# Reading the interface of a minibinder for an acyl carrier protein

The starting design was a 65-residue minibinder modelled against an acyl carrier protein from Kitasatospora, which it met with two helices and a loop. All structures and effects on binding described here were computed, not measured.

Target sequence: MSDRTAVATAPQTTEQIRGWLLDRVAHYLGRPSADLAGHLPLSGYGRESVYTFALCADIERVLRVPVHPTVIWNIDTVDGLAAYLGFRSARR

Starting binder: NARREILRTAIRALNKIIRELEEAEREDPPGADEPDPEYYGYSVRELLRMFRKERREARRQLREA

Structure prediction before any mutation:
């Protein structure tokens, strides 16, 4: 049985997911989220590919959506990822 | 420290992903060289090569951190 209580505080809408993603990326980069723009390529903010794998783990843990790193490589913006994840999350 | 936590999380994710790709390689060795639309054209063997390199680098960074 899925545990709905485990996701009670999880972002649910595309806009909530966008804000959450900005916060996660800011955390990985050690920068304020105000420094980030959701439409700019994630690849332009930093060089450490380790963030991609950590982000995949965080997305699966919090949103319960398995995301392969190749997805993030092809959807290279927070805005795009938020839309993708909003679509994926809405199915369940 | 936050950087160490990020690196540990990434290594756990890499371990899981590599294990899944290794299983796919064992189940269909010739298919593992074929471009896979599910992986945006990367093959299983290409991803294994890339992710093993990333895991080695992440482990190195964790020791340094």
């Amino acid at each position: 049985m899925s545990d709905r209580t485990a996701v009670a505080t999880a972002p649910q809408t595309t806009e909530q997911i966008r804000g959450w993603l900005l916060d996660r990326v800011a955390h990985y980069l050690g920068r304020p989220s105000a420094d980030l723009a959701g439409h700019l390529p994630l690849s332009g903010y930093g060089r450490e590919s380790v963030y991609t794998f950590a982000l995949c783990a965080d997305i699966e843990r919090v949103l319960r959506v398995p995301v392969h790193p190749t997805v993030i490589w092809n959807i290279d913006t927070v805005d795009g990822l938020a839309a993708y994840l909003g679509f994926r999350s809405a199915r369940r | 420290n936050a950087r160490r936590e990020i690196l540990r999380t990434a290594i756990r994710a890499l371990n899981k992903i590599i294990r899944e790709l290794e299983e796919a390689e064992r189940e269909d060795p010739p298919g593992a060289d074929e471009p896979d639309p599910e992986y945006y054209g990367y093959s299983v063997r290409e991803l294994l090569r890339m992710f093993r390199k990333e895991r080695r680098e992440a482990r190195r960074q964790l020791r340094e951190a």

Along binder helix 1, Ile6, Leu7, Thr9, Ala10, Ala13, Leu14 and Ile17 covered a largely hydrophobic target surface formed by Tyr28, Val50, Tyr51, Phe53, Ala54 and Pro69. Salt bridges flanked this strip, from binder Arg3 to target Glu48 and from binder Lys16 to target Glu60. The binder's loop laid Tyr39, Tyr40 and Tyr42 along the target stretch from His68 to Asn74, while its helix 3 contributed Leu47, Met50, Phe51 and Glu54.

Each mutant was made from, and compared with, the best design up to that point, called the parent sequence.

## 1. Thr9Val

Predicted binding strength for Thr9Val was lower than for the parent sequence, which was kept. Both side chains rested on target Ala54, so the contacts did not explain the loss. Valine replaces threonine's hydroxyl with a methyl, and the position may prefer some polarity.

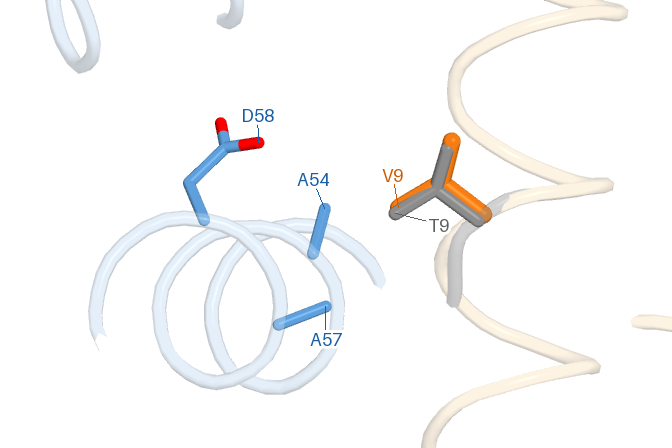
Thr9Val, with the old side chain in gray, the new one in orange, and target Ala54, Ala57 and Asp58 in blue. The close-ups each come from a single predicted structure, whose polar contacts are dashed; the text goes by what most predictions agree on, which may be fewer bonds.

## 2. Phe51Gln + Gln61Glu

Modelling placed Phe51Gln + Gln61Glu far below the parent sequence. Binder Phe51 had nestled among target Phe53, His68, Pro69 and Trp73, whereas Gln61 only grazed target Glu48. The mutant could not be placed reliably. Losing the aromatic ring was the likelier cause, although neither change was tested alone.

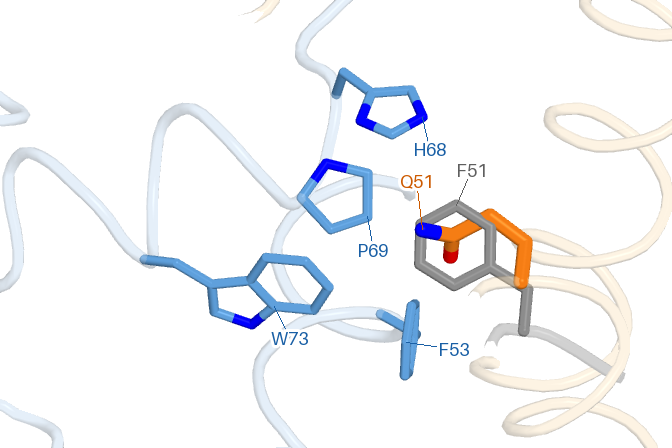
Phe51Gln among target Phe53, His68, Pro69 and Trp73.

## 3. Glu54Arg

The Glu54Arg change sharply decreased the binder's predicted affinity. Glutamate had hydrogen-bonded to target Ser49 and leaned on target Phe53; with arginine, no dependable complex emerged. Arginine is longer, positive and a hydrogen-bond donor, so it probably could not reproduce that fit.

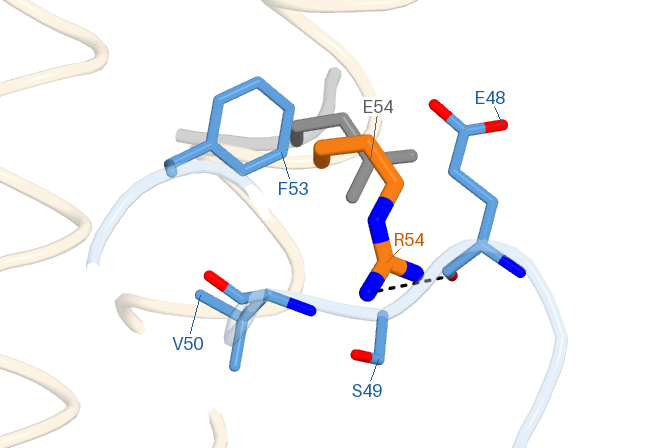
Glu54Arg beside target Glu48, Ser49, Val50 and Phe53.

## 4. Tyr40Gly + Tyr42Val

For Tyr40Gly + Tyr42Val, binding was expected to fall steeply. Binder Tyr40 had covered target Thr70, Val71 and Asn74, and Tyr42 had met target Thr70 and Trp73. The mutant's position on the target was uncertain. Removing both rings presumably cost packing surface, and glycine may also have loosened the loop.

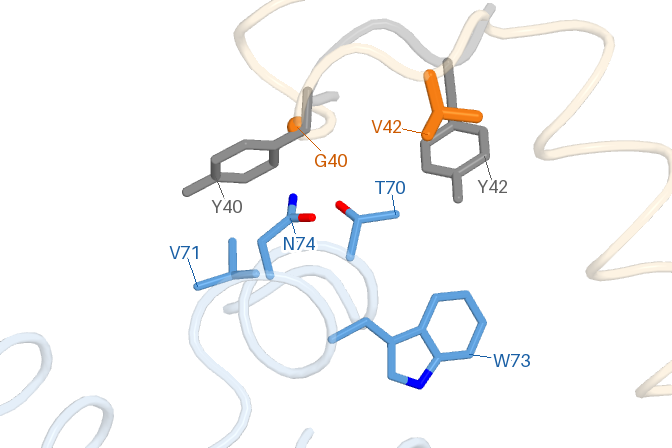
Tyr40Gly + Tyr42Val with target Thr70, Val71, Trp73 and Asn74.

## 5. Ala10Val + Leu14Val

When Ala10Val + Leu14Val was modelled, the complex was strongly destabilized. Binder Ala10 had sat against target Val50, and Leu14 against target Phe53, but the mutant found no convincing arrangement. Valine branches close to the backbone and suits helices less well; it might also crowd position 10 while falling short at 14.

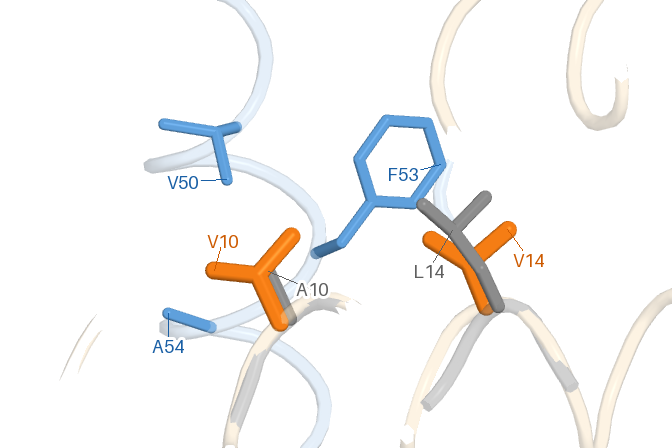
Ala10Val + Leu14Val laid onto the parent's pose, near target Val50, Phe53 and Ala54.

## 6. Ala10Val + Glu54Phe

Computed binding for Ala10Val + Glu54Phe was far weaker than for the parent sequence. One change added bulk against target Val50, and the other removed the carboxylate that bonded to target Ser49. Either could have been responsible, and there was no trustworthy structure to distinguish them.

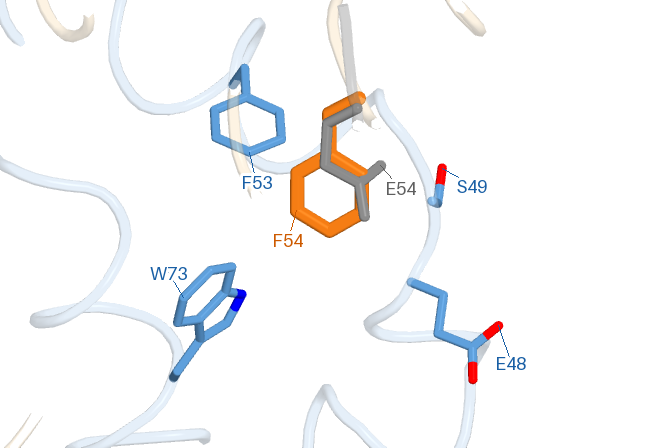
Glu54Phe with target Glu48, Ser49, Phe53 and Trp73.

## 7. Thr9Trp + Tyr42Ala

The prediction for Thr9Trp + Tyr42Ala put it far beneath the parent sequence. A bulky indole replaced the small threonine on target Ala54, while the loop lost a ring that had touched target Thr70 and Trp73. The binding mode was unresolved, leaving both crowding and lost packing plausible.

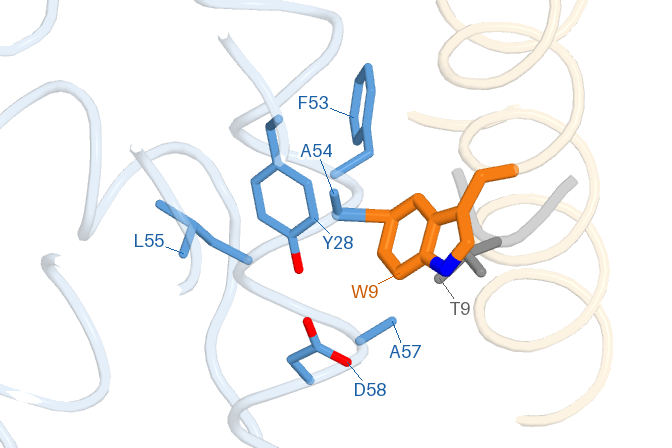
Thr9Trp near target Tyr28, Phe53, Ala54 and Asp58.

## 8. Ala10Thr + Lys16Tyr

Together, Ala10Thr + Lys16Tyr greatly reduced modelled affinity. Threonine brought a polar branch to the position facing target Val50, and tyrosine lacked the charge for lysine's salt bridge to target Glu60. Both may have hurt, though the new contacts could not be assigned.

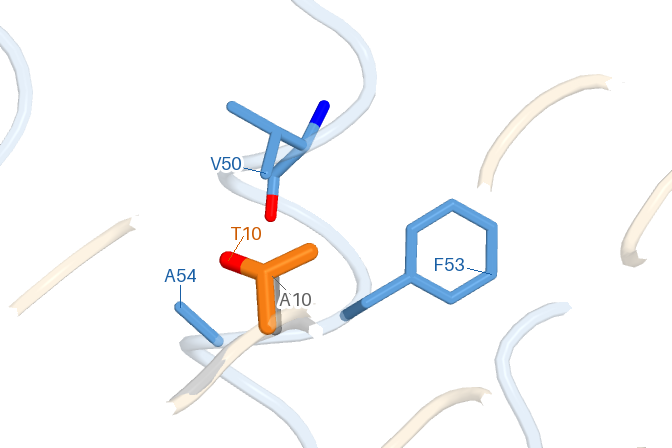
Ala10Thr superimposed on the parent's pose, with target Val50, Phe53 and Ala54.

## 9. Ala13Asn + Lys16Gln

With Ala13Asn + Lys16Gln, binding was predicted to drop heavily. Binder Ala13 had offered a methyl group to target Phe53, a surface probably less suited to a polar amide, and glutamine removed the charge paired with target Glu60. No clear docking emerged, and the starting design remained the parent sequence.

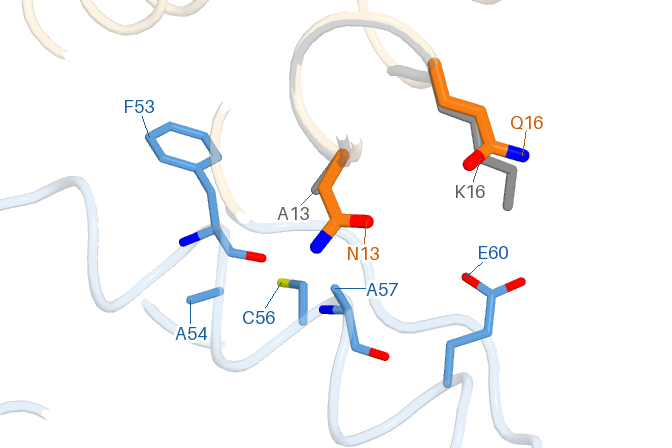
Ala13Asn + Lys16Gln laid onto the parent's pose, near target Phe53, Ala57 and Glu60.

## 10. Ala2Asp

When Ala2Asp was modelled, the complex was stabilized, and the change was carried forward. Alanine had only brushed target His27, and aspartate held no steady target contact, although binder Ala10 now also reached target Ala54. The benefit may have been indirect, since aspartate is often favorable at a helix's amino-terminal end.

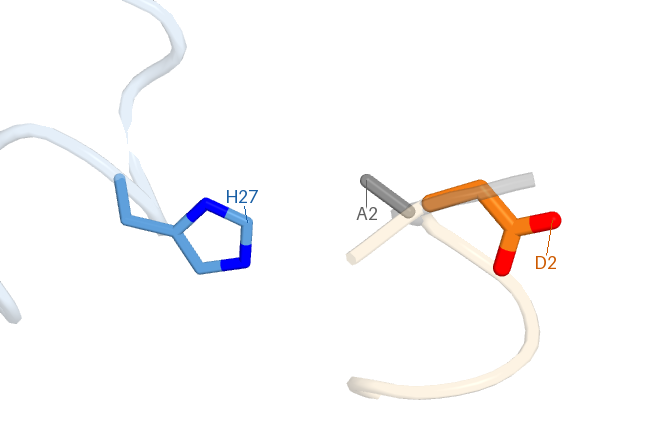
Ala2Asp beside target His27.

## 11. Met50Arg + Glu57Lys

Predicted binding strength for Met50Arg + Glu57Lys was higher than for the parent sequence, and both changes were kept. Binder Arg50 preserved methionine's contact with target Trp73, which binder Leu47 now touched too. Lys57 lightly approached target Glu48, whereas glutamate had lacked a steady partner. Arginine can lie favorably against an aromatic ring, and positive charge may suit the surroundings of Glu48, but the two effects were not separated.

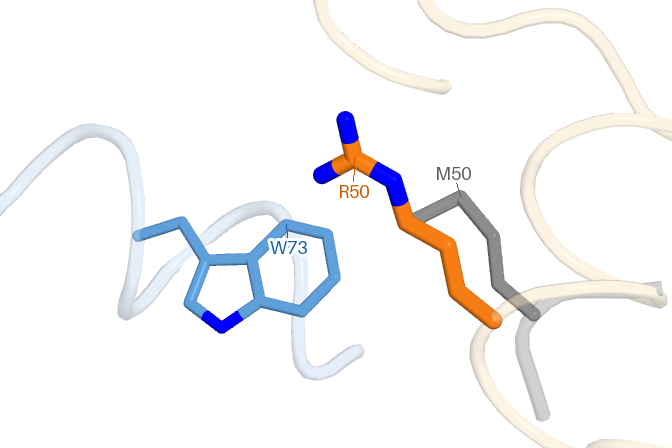
Met50Arg next to target Trp73.

## 12. Ala10Gly + Glu54Leu

Modelling ranked Ala10Gly + Glu54Leu below the parent sequence. Binder Ala10 had by now fitted against target Val50, Phe53 and Ala54, which glycine scarcely reached. Leu54 touched target Glu48 and Phe53 but lost the hydrogen bond to Ser49. New contacts apparently did not compensate: binder Ile17 met target Phe53, binder Ala58 met target Val50, and binder Arg50 formed a salt bridge with target Glu48.

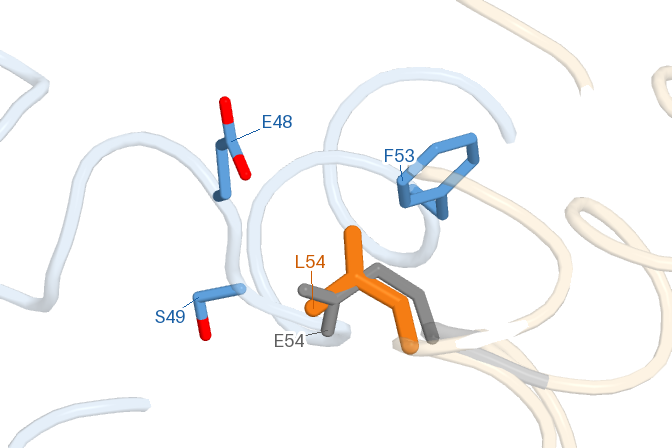
Glu54Leu with target Glu48, Ser49 and Phe53.

## 13. Lys16Arg + Arg50His

The Lys16Arg + Arg50His changes decreased predicted affinity. Binder Arg16 kept the salt bridge to target Glu60 and also lay against that residue, while His50 still touched target Trp73. The contacts therefore offered no clear explanation, though histidine's shorter reach and mostly neutral state may have mattered.

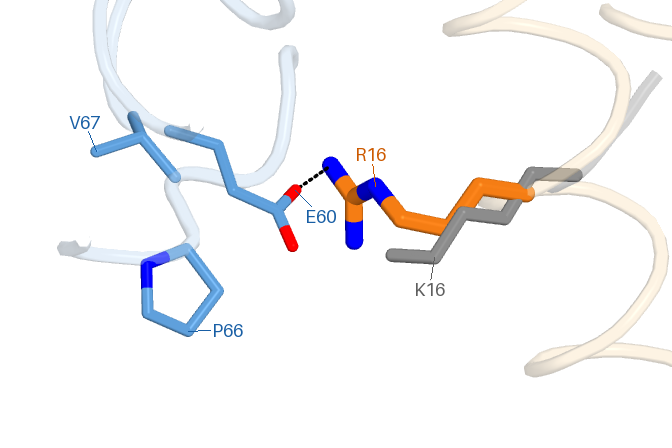
Lys16Arg near target Glu60, Pro66 and Val67.

## 14. Leu47Met + Glu54Leu

For Leu47Met + Glu54Leu, the model expected a large fall in binding. Binder Leu47 had rested on target Thr70 and Trp73, whereas methionine only skimmed His68 and Thr70. Leu54 kept target Phe53 but again gave up the Ser49 bond. Binder Ala58 gained target Val50, while binder Ala10 lost target Phe53, suggesting that the disturbance extended beyond helix 3.

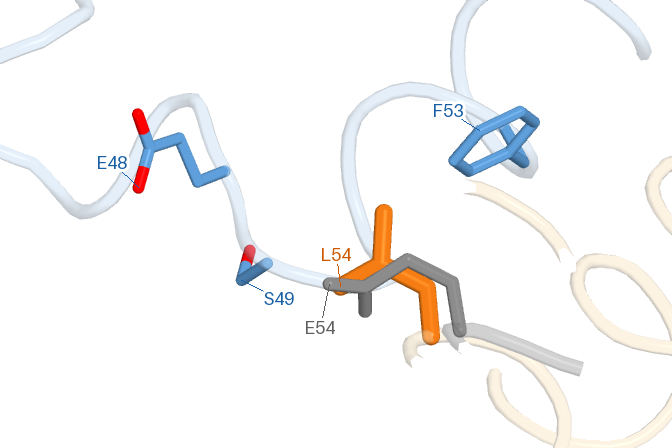
Glu54Leu alongside target Glu48, Ser49 and Phe53.

## 15. Ala10Val + Leu14Tyr

With Ala10Val + Leu14Tyr, the modelled complex was severely destabilized. Both original residues had touched target Phe53, with Ala10 also against target Val50 and Ala54. The mutant had no reliable placement, perhaps because two larger side chains one turn apart kept helix 1 from seating.

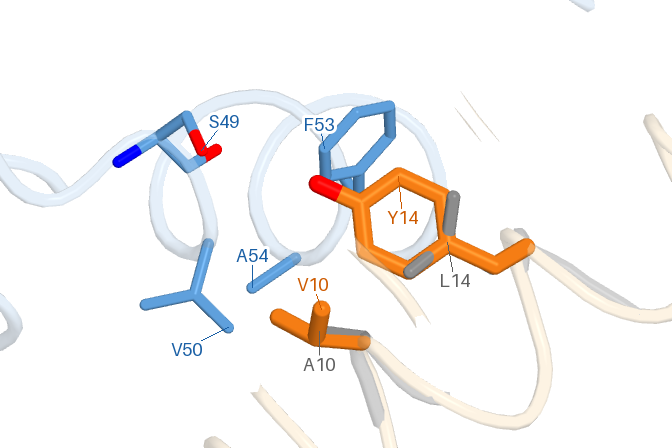
Ala10Val + Leu14Tyr overlaid on the parent's pose, with target Ser49, Val50, Phe53 and Ala54.

## 16. Leu14Val + Tyr40Ala

Computed binding strength for Leu14Val + Tyr40Ala was much lower than for the parent sequence. Binder Val14 still reached target Phe53, but binder Ala10 no longer did. Ala40 lost target Thr70 and Val71 and only grazed Asn74. Shortening both side chains probably thinned the packing in two regions at once.

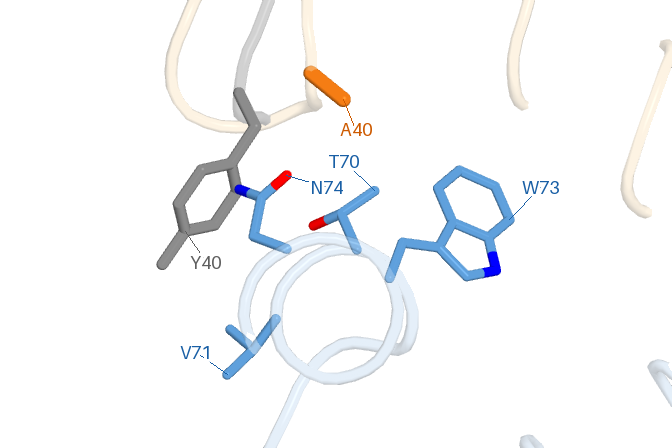
Tyr40Ala with target Thr70, Val71, Trp73 and Asn74.

## 17. Ile17Tyr + Tyr40Lys

The prediction placed Ile17Tyr + Tyr40Lys above the parent sequence, and both changes were carried forward. Isoleucine had touched only target Pro69, while tyrosine spanned Phe53, His68 and Pro69. Binder Lys40 gave up target Asn74 but retained Thr70 and Val71, presumably through the long hydrocarbon stem that glycine and alanine lack. The broader reach of Tyr17 was a plausible source of the gain, but was not tested alone.

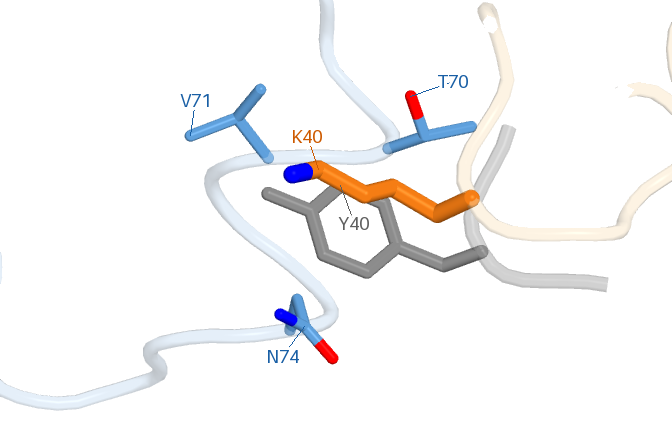
Tyr40Lys beside target Thr70, Val71 and Asn74.

## 18. Leu47Phe + Arg50Met

Introducing Leu47Phe + Arg50Met greatly lowered expected affinity, so the parent sequence stood. Binder Phe47 kept target Thr70 but traded Trp73 for His68, while Met50 stayed on target Trp73. In the binder's loop, Lys40 lost target Val71, and Tyr42 lost target Thr70 and Trp73. The larger ring may have displaced the loop, outweighing a new hydrogen bond from binder Tyr17 to the backbone of target Val67.

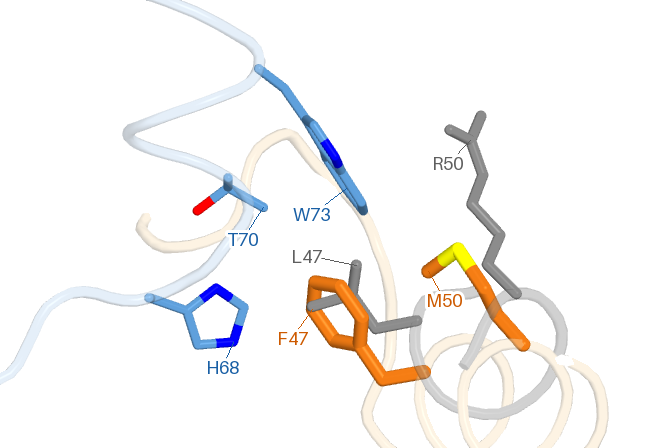
Leu47Phe + Arg50Met with target His68, Thr70 and Trp73.

## The resulting design and what the target wants

The best design was mutant 17, carrying Ala2Asp + Ile17Tyr + Tyr40Lys + Met50Arg + Glu57Lys. Its predicted binding was far better than that of the starting design, and its interface was modelled with confidence. In this complex, binder Asp2 rested against target His27, and binder Lys57 joined Glu54 in hydrogen-bonding to target Ser49.

Final binder: NDRREILRTAIRALNKYIRELEEAEREDPPGADEPDPEYKGYSVRELLRRFRKERRKARRQLREA

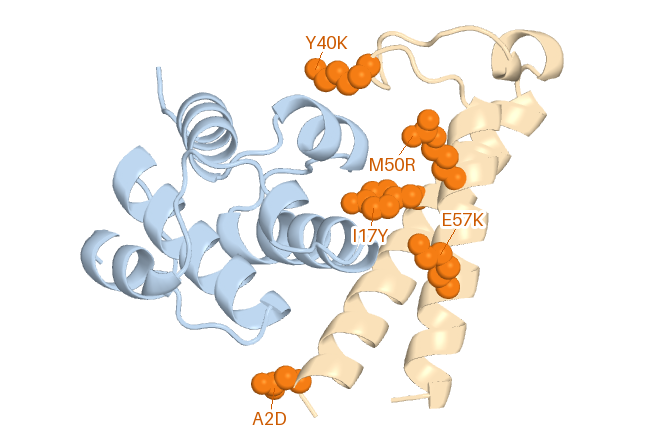
The whole final complex, with the target in pale blue, the binder in pale orange, and side chains that differ from the start as orange spheres.

The predictions favored a binder fitted closely around target Phe53, His68, Pro69 and Trp73. On the binder, that meant aromatic rings at 17 and 51, leucines at 14 and 47, and small alanines at 10 and 13, where helix 1 lay against the target. Tyr42 and a long side chain at 40 covered target Thr70 and its neighbors, with binder Arg50 against target Trp73. Around this core, the favored polar residues were Glu54 and Lys57 at target Ser49, Lys16 opposite target Glu60, threonine at 9 and aspartate at 2.

The predictions argued against replacing binder Glu54, resizing Ala10, putting polar amides at 13 or 51, trimming the loop tyrosines to small residues, or exchanging Leu47 for methionine or phenylalanine. Most of these warnings came from paired changes, so they apply most firmly to the combinations tried. Overall, the predictions favored extending the interface while preserving its close packing and the hydrogen bond to target Ser49.